The target is an SbsA Ig-like domain-containing protein from Myxococcia, possibly a single domain of the full protein. Its binding site spans several β-strands and the neighbouring loops, and offers exposed backbone alongside hydrophobic and charged side chains.

Target sequence: MKNKAIALSLLSLLSLAPACGEVAIDNPAENLLKVIRVYPALASAEAQPDVLPVIVFSAEVECANGSTNANNTTILLRAGAADGSPVEIAVNHPTVKDAQGQDQVTREAVLLQPTQNLTRGQQYWIVIAKTLTGKLDGEPTRELGSEIQSWFQVEEN

The starting minibinder, 63 residues long: MKRKKTPEKFSESDVESLEYYELIKNLKPGEGFLAEYIDEDGDVYDLLYLRFDDKIERFRFKR

The predicted pose of the binder on its target:
């Protein structure tokens, strides 16, 4: 947020700022790659069959399917368990437009696009390999370092 | 059969422009909107709005 230089202006900006739950990613002091958000949330059971899972990272991550690199083998969707049957997906960056209407690529966010609707009542696991690296300020980050596992269930009805 | 969840409440007060509000409000799942913000110190940020199935969330990245 803004510094403390102008109290009256800060009051105005403060009333606008965190109303929609902003997540700030502005101080990666250690050149680390971190997972900031996983959607659907861990242990949720309300996902629709046509859900598109999303991962937001602290740094840029390249997608093999949409951006043609090998890192998409490190971001997987599995059925039933973290070591369960692989789900066929495309791994892309979200479609993003800027204020001028221009297409942008936001490499910090990754979209998992299953090629077929997911099965009702089925549990799915998002698995992110410990070897995943990102790019911060033009330089490779350290590896993620630990495998990240998150799961959700597609609704029954 | 359950229907797709509606987005979390997203109001006009969450953005600085009525034009941006309409663009962001109408994002479909898997879409995003990128805005630039420059603070008093001249630091430049990207404000990334992402539409999930059930909500819109904003992420601020320092350039």
């Amino acid at each position: 947020m803004k510094n403390k230089a102008i109290a009256l202006s800060l009051l105005s900006l403060l009333s606008l700022a965190p109303a929609c739950g902003e997540v700030a990613i502005d101080n990666p002091a250690e050149n680390l790659l971190k997972v900031i958000r996983v959607y659907p949330a861990l242990a949720s059971a309300e996902a629709q069959p046509d859900v598109l899972p999303v991962i937001v990272f602290s740094a840029e991550v390249e997608c093999a399917n949409g951006s043609t690199n090998a890192n998409n083998t490190t971001i997987l969707l599995r059925a039933g368990a973290a070591d369960g049957s692989p789900v066929e997906i495309a791994v892309n960056h979200p479609t993003v437009k800027d204020a001028q209407g221009q297409d942008q690529v936001t490499r910090e966010a990754v979209l998992l696009q299953p090629t077929q609707n997911l099965t009702r009542g089925q549990q799915y696991w998002i698995v992110i390999a410990k070897t995943l690296t990102g790019k911060l300020d033009g330089e490779p980050t350290r590896e993620l370092g630990s495998e990240i596992q998150s799961w959700f269930q597609v609704e029954e009805n | 059969m359950k229907r797709k969840k509606t987005p979390e409440k997203f109001s006009e007060s969450d953005v600085e422009s009525l034009e941006y509000y309409e663009l962001i409000k109408n994002l479909k799942p898997g879409e995003g909107f990128l805005a630039e913000y420059i603070d008093e110190d001249g630091d430049v940020y990207d404000l990334l709005y992402l539409r999930f199935d059930d909500k819109i969330e904003r992420f601020r990245f320092k350039r």

At the outset, the binder's first strand pairs with the target backbone at Thr95 and Lys97, while its second and third strands lie against target residues including Arg37, Tyr39, Pro94 and Val96. Each design is made from the best one so far, the baseline, and compared with it. Every structure, and every gain, loss or neutral result, is computed rather than measured.

## Design 1: position 40

Changing glutamate 40 to tryptophan strengthens predicted binding to the target. The glutamate, in a binder loop, has no lasting partner, whereas the broad indole ring rests against target Lys2. The binder also repositions, bringing its Asp54 and Lys55 onto target Tyr39, so the benefit may be partly indirect. The edit is kept.

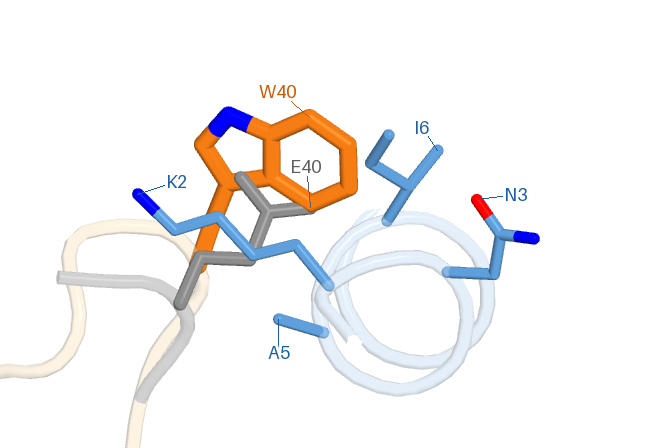
Glutamate 40 (gray) to tryptophan (orange), with target Lys2, Asn3, Ala5 and Ile6 in blue. Dashes in these pictures mark polar contacts in a single prediction; the text follows the consensus of the predictions, so the two can differ.

## Design 2: positions 5, 17 and 61

Following the edits lysine 5 to tyrosine, serine 17 to lysine and phenylalanine 61 to tyrosine, the complex shows improved computed binding. Tyr5, in the binder's N-terminal loop, reaches target Ile36 and Ser58, where the lysine holds nothing. Loop position 17 stays free. On the third strand, Tyr61 keeps target Glu108, leaves Ile25 and hydrogen-bonds to the backbone of Phe57.

As the binder resettles, its Arg3 gains a salt bridge to target Glu108 and its Arg58 loses one to target Glu22. No single edit can take the credit, and all three enter the baseline.

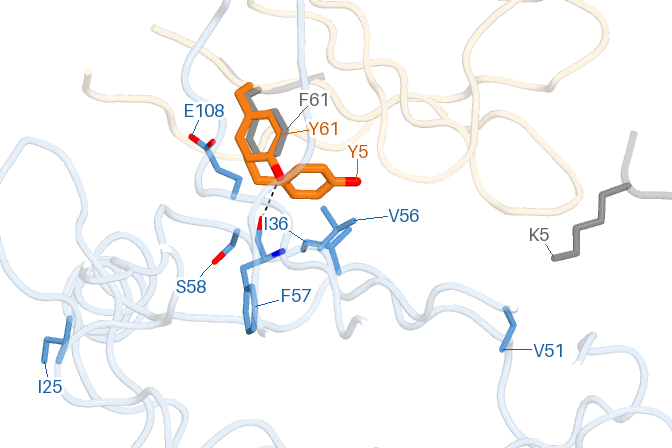
Phenylalanine 61 and lysine 5 to tyrosine, with target Ile36, Phe57, Ser58 and Glu108.

## Design 3: position 52

If phenylalanine 52 is changed to isoleucine, the complex is expected to form about as readily. This second-strand residue still meets target Arg37 and Tyr39 but no longer reaches Val54, and binder Asp53 loses its hydrogen bond to the backbone of target Leu52. A smaller hydrophobic side chain seems sufficient here. The baseline retains phenylalanine.

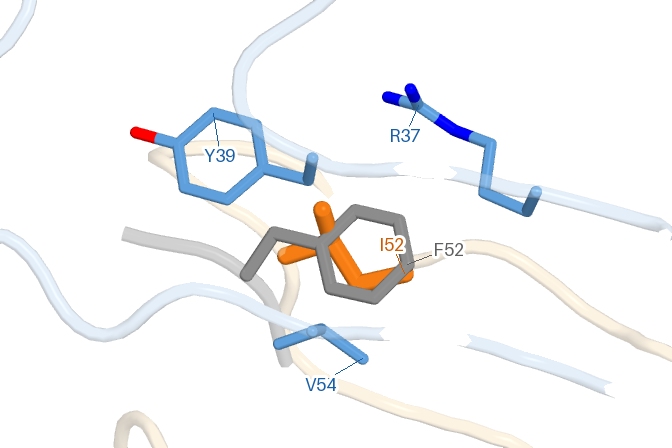
Phenylalanine 52 to isoleucine, with target Arg37, Tyr39 and Val54.

## Design 4: position 33

According to the prediction, phenylalanine 33 to aspartate makes the binder far worse at holding the target. The first-strand ring lies against target Asp98 and Ala99, while aspartate only grazes Val96 and Lys97. Binder Tyr20, Leu34 and Leu48 lose contacts too. Removing a broad nonpolar surface and placing a negative charge near target Asp98 probably both hurt. The edit is dropped.

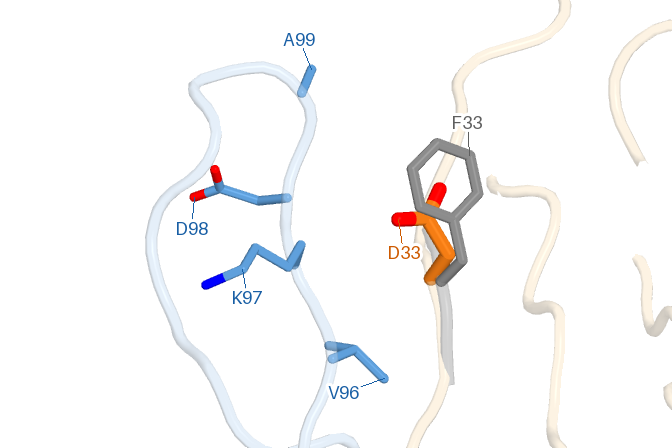
Phenylalanine 33 to aspartate, with target Val96, Lys97, Asp98 and Ala99.

## Design 5: positions 20, 50 and 54

The expectation is that tyrosine 20 to isoleucine, leucine 50 to glutamine and aspartate 54 to leucine together greatly weaken binding. In the baseline, helical Tyr20 touches target Ala99, second-strand Leu50 covers target Pro94, and loop residue Asp54 hydrogen-bonds to target Tyr39. The variant cannot be placed reliably, so the damage cannot be traced to the lost ring, the added polarity or the lost bonding group. None is kept.

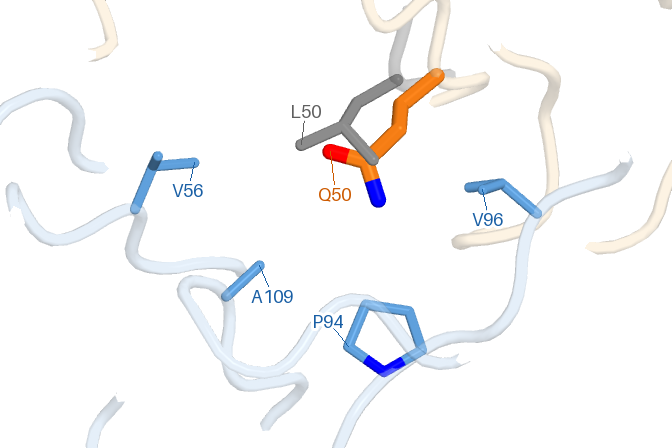
Leucine 50 to glutamine, with target Val56, Pro94, Val96 and Ala109.

## Design 6: position 61

Returning tyrosine 61 to phenylalanine leaves predicted binding essentially unchanged. The ring stays against target Glu108, but without the hydroxyl it makes no bond to the backbone of target Phe57. That bond appears dispensable, which suggests that the gain in design 2 owes more to its other edits. Tyr61 remains in the baseline.

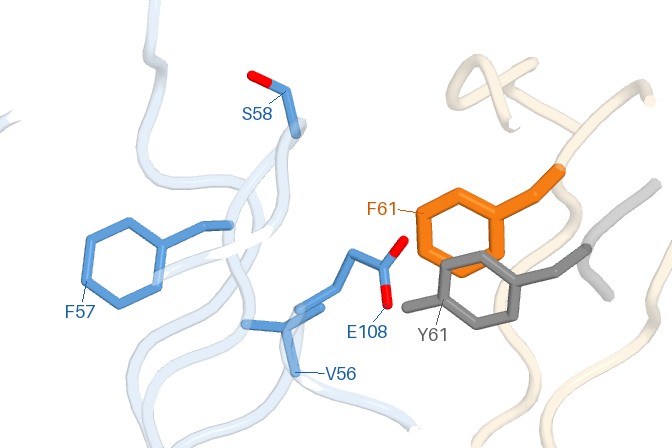
Tyrosine 61 to phenylalanine, with target Val56, Phe57, Ser58 and Glu108.

## Design 7: position 32

After the edit glycine 32 to isoleucine, the modelled complex shows severely impaired binding. The first-strand glycine makes backbone hydrogen bonds with target Thr95 and Lys97. Isoleucine trades these for contact with target Pro94 and Val96, the binder moves, and its Gly30 also lets go of Thr95. A branched side chain likely holds the strands too far apart to pair. Glycine stays.

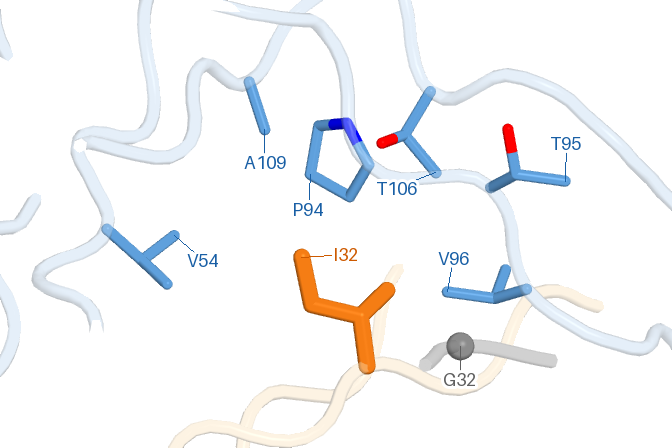
Glycine 32 to isoleucine, with target Pro94, Thr95 and Val96.

## Design 8: positions 3, 33 and 55

With arginine 3 to tyrosine, phenylalanine 33 to tyrosine and lysine 55 to glutamate, the complex is predicted to form far less readily. Baseline Arg3 bonds to target Glu108 and the Val105 backbone, and Phe33 covers target Asp98 and Ala99. Third-strand Lys55 sits near the like charge of target Arg37, so glutamate might seem a better match. However, no dependable arrangement emerges, leaving the individual effects unknown. All three edits are discarded.

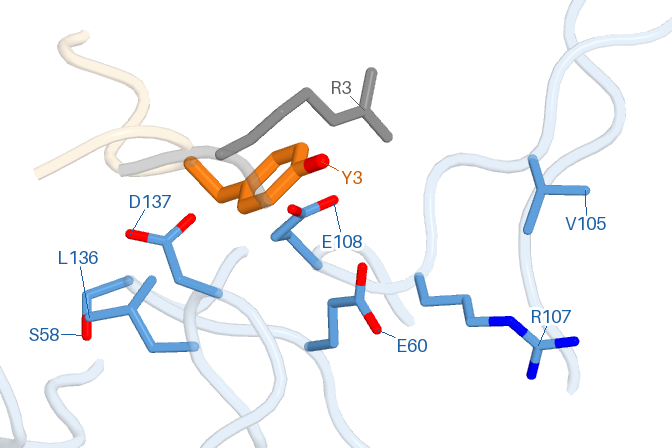
Arginine 3 to tyrosine, with target Val105, Arg107 and Glu108.

## Design 9: position 30

By the prediction, glycine 30 to isoleucine leaves the binder much worse at holding the target. Gly30, on the first strand, bonds backbone to backbone with target Thr95, and the variant has no well-defined position. A bulky side chain may crowd nearby target Tyr39, Leu52 and Leu111. The baseline stands.

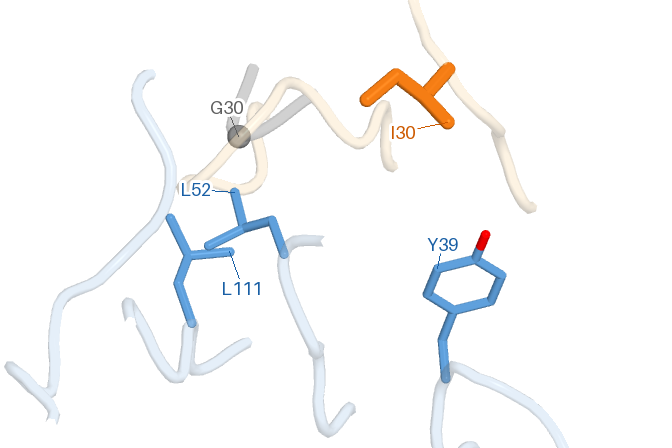
Glycine 30 to isoleucine, laid onto the baseline pose, with target Tyr39, Leu52 and Leu111.

## Design 10: position 29

The computed estimate is that proline 29 to glycine weakens binding. The loop proline only brushes target Leu52, and glycine has no steady partner. Binder Asp53 exchanges its hydrogen bond to target Leu52 for one to Tyr39, but design 3 loses the former bond without penalty. The contacts thus explain little, and proline's rigidity may instead help position the first strand. Proline is retained.

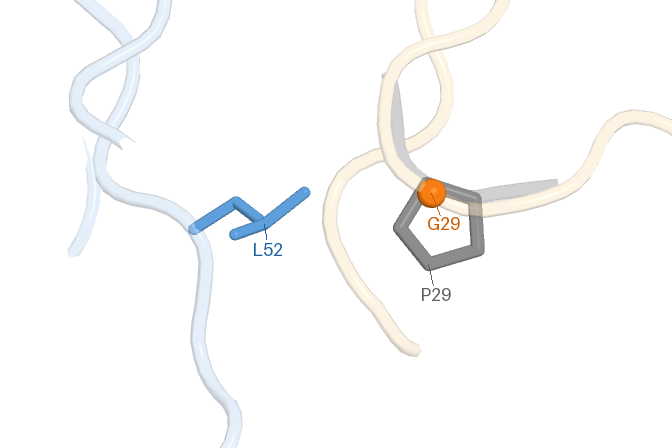
Proline 29 to glycine, with target Leu52.

## Design 11: position 52

Changing phenylalanine 52 to tyrosine weakens predicted binding. The ring keeps target Tyr39 and Val54 but leaves Arg37, and binder Asp53 replaces Asp54 as the hydrogen-bond partner of Tyr39. Since isoleucine is tolerated and preserves the Arg37 contact, the added hydroxyl may be too polar or reach too far for this spot. The edit is not kept.

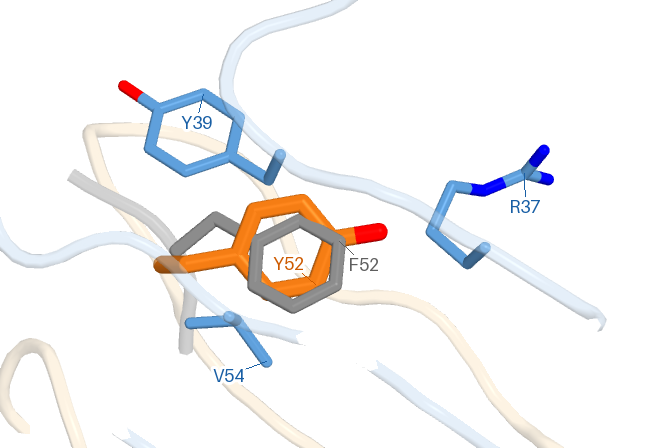
Phenylalanine 52 to tyrosine, with target Arg37, Tyr39 and Val54.

## Design 12: position 4

Following the edit lysine 4 to tyrosine, the complex shows improved predicted binding. The lysine, in the N-terminal loop, merely skims target Glu30 and Leu136. Tyrosine settles among target Leu32, Ser58, Ala59 and Leu136, hydrogen-bonding to Ser58 and the Leu32 backbone. A ring with a polar tip plausibly suits this patch, where nonpolar side chains adjoin hydrogen-bonding groups. This design becomes the baseline.

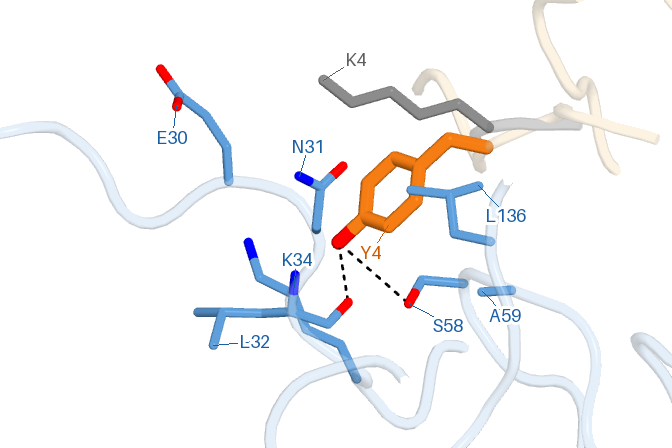
Lysine 4 to tyrosine, with target Leu32, Ser58, Ala59 and Leu136.

## Design 13: position 14

If the binder undergoes the edit aspartate 14 to glutamate, the complex is expected to form much less readily. Neither loop residue holds the target, yet the binder moves, breaking the salt bridge from its Arg3 to target Glu108 and the bond from its Tyr4 to target Leu32. Local contacts do not explain why so conservative an edit does this. Aspartate stays.

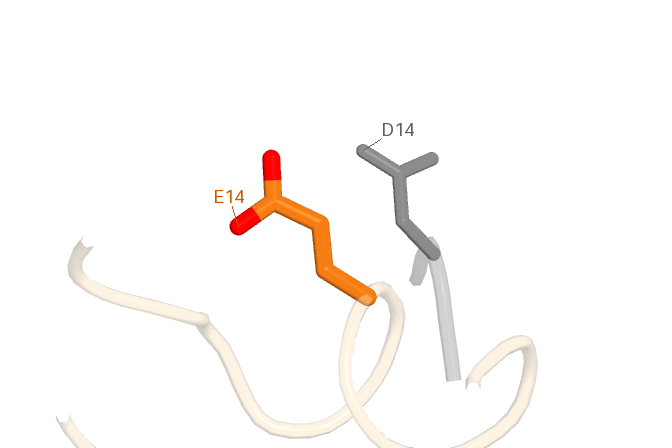
Aspartate 14 to glutamate, with the old binder laid onto the new pose and no target residue close enough to draw.

## Design 14: position 3

The prediction is that arginine 3 to tyrosine, on its own, makes the binder far worse at holding the target. Arginine's bonds to target Glu108 and Val105 give way to a contact with Asp26, and as the binder moves, its Tyr4 leaves target Leu32. The long, positive side chain probably anchors the N-terminal loop in a way a neutral ring cannot. This may also contribute to the result of design 8. Arginine is retained.

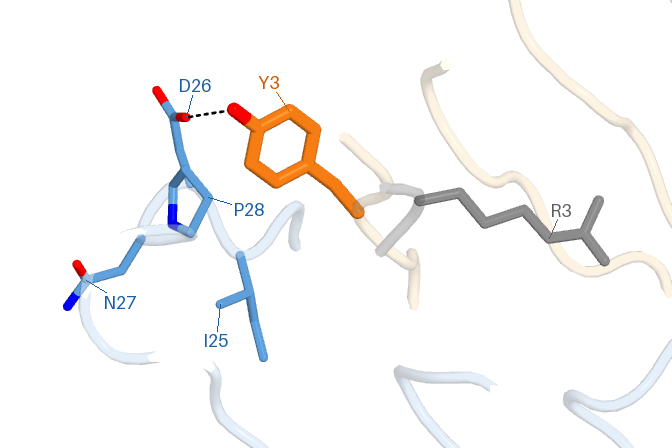
Arginine 3 to tyrosine, with the old binder laid onto the new pose, beside target Ile25, Asp26, Asn27 and Pro28.

## Design 15: position 30

Glycine 30 to isoleucine, now on the baseline carrying Tyr4, is expected to weaken binding greatly. Glycine pairs with target Thr95, while the variant again finds no reliable placement. The added N-terminal contacts apparently cannot offset bulk at this position, and the edit is dropped.

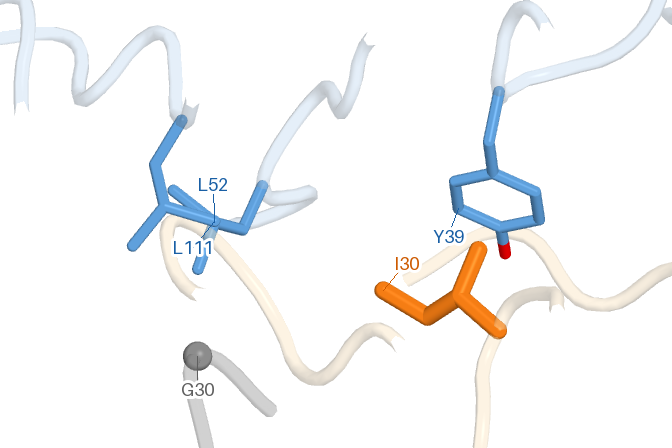
Glycine 30 to isoleucine, overlaid on the baseline pose, with target Tyr39, Leu52 and Leu111.

## Design 16: positions 15, 17 and 30

After valine 15 to leucine, lysine 17 to glutamate and glycine 30 to isoleucine, the complex shows sharply impaired computed binding, and its geometry is uncertain. Of these binder residues, only Gly30 engages the target in the baseline, at Thr95. Isoleucine there is enough to give such a result alone, so little can be learned about the two loop edits. None is carried forward.

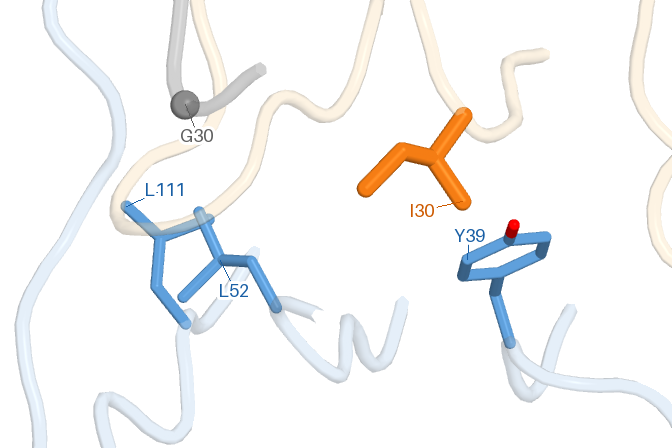
Glycine 30 to isoleucine in the combined variant, laid onto the baseline pose, with target Tyr39, Leu52 and Leu111.

## Design 17: positions 3, 11 and 47

With arginine 3 to tyrosine, serine 11 to threonine and leucine 47 to aspartate, the complex is predicted to form far less readily. Tyr3 meets target Leu136 in place of Glu108 and Val105. Binder Lys2 takes over the salt bridge in the rearranged complex, but binder Tyr4 leaves target Leu32. Positions 11 and 47 have no steady target partner before or after. Losing arginine could account for the decline, though a charge at second-strand position 47 might also unsettle the fold. The edits are discarded.

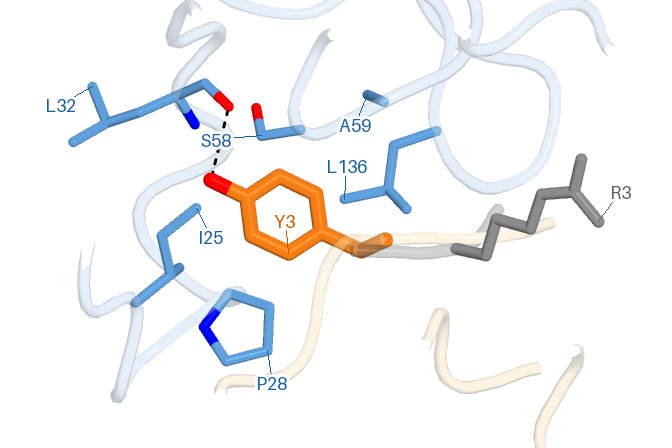
Arginine 3 to tyrosine, with the old binder laid onto the new pose, near target Leu32, Ser58, Ala59 and Leu136.

## Design 18: positions 2, 33 and 48

According to the prediction, lysine 2 to arginine, phenylalanine 33 to histidine and leucine 48 to lysine make the binder much worse at holding the target. In the baseline, binder Lys2 touches target Asp137, Phe33 covers target Asp98 and Ala99, and Leu48 lies against target Val96 and Thr106. The variant yields no trustworthy complex. Making two hydrophobic strand positions more polar is a plausible cause, but no edit is isolated. The baseline is unchanged.

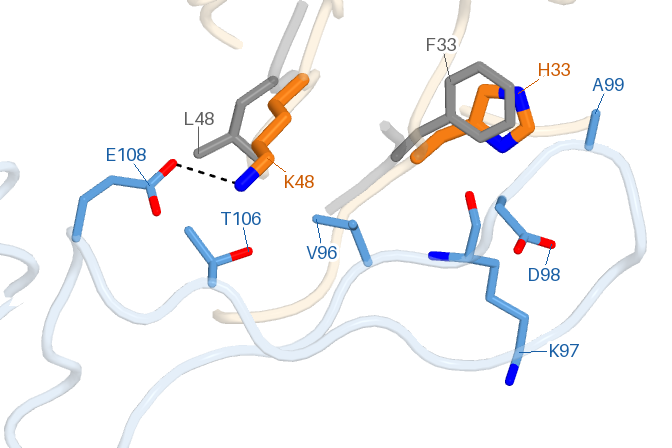
Phenylalanine 33 to histidine and leucine 48 to lysine, with target Val96, Asp98, Ala99 and Thr106.

## The best design and what the target favors

Design 12 is the best overall, with far better predicted binding than the start. It carries lysine 4 to tyrosine, lysine 5 to tyrosine, serine 17 to lysine, glutamate 40 to tryptophan and phenylalanine 61 to tyrosine.

Final sequence: MKRYYTPEKFSESDVEKLEYYELIKNLKPGEGFLAEYIDWDGDVYDLLYLRFDDKIERFRYKR

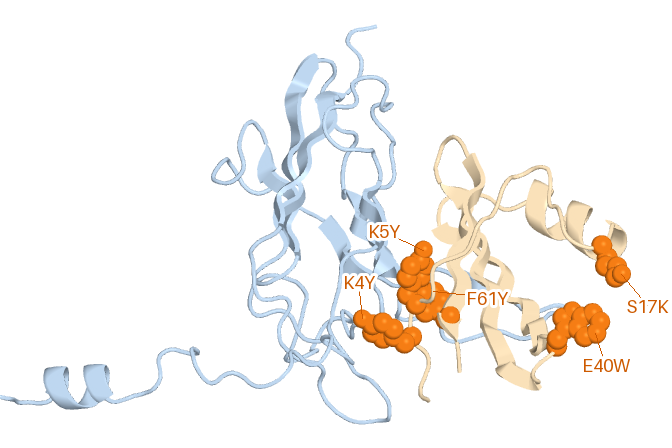
The final complex, with the target pale blue, the binder pale orange and side chains that differ from the start as orange spheres.

The predictions favor a binder whose first strand pairs closely with target Thr95 and Lys97, with glycine at positions 30 and 32 and proline at 29. Around that pairing they favor nonpolar side chains: phenylalanine at 33 against target Asp98 and Ala99, and phenylalanine or isoleucine at 52 against target Arg37 and Tyr39. Binder Leu48 and Leu50 cover target Val96 and Pro94, though neither is tested alone.

In the N-terminal loop, the predictions favor arginine at 3 to pair with target Glu108, and tyrosine at 4 to fill the patch around target Leu32 and Ser58. Binder Tyr5 adds contacts, but its own contribution is unresolved. Position 61 accepts phenylalanine or tyrosine, and Trp40, despite its early gain, has no steady contact in the final interface.

The predictions argue against bulk at the two glycines, a negative charge at 33, tyrosine at 3 or 52, and glycine at 29. They also favor keeping aspartate at 14, where even a conservative edit away from the interface disturbs the modelled complex.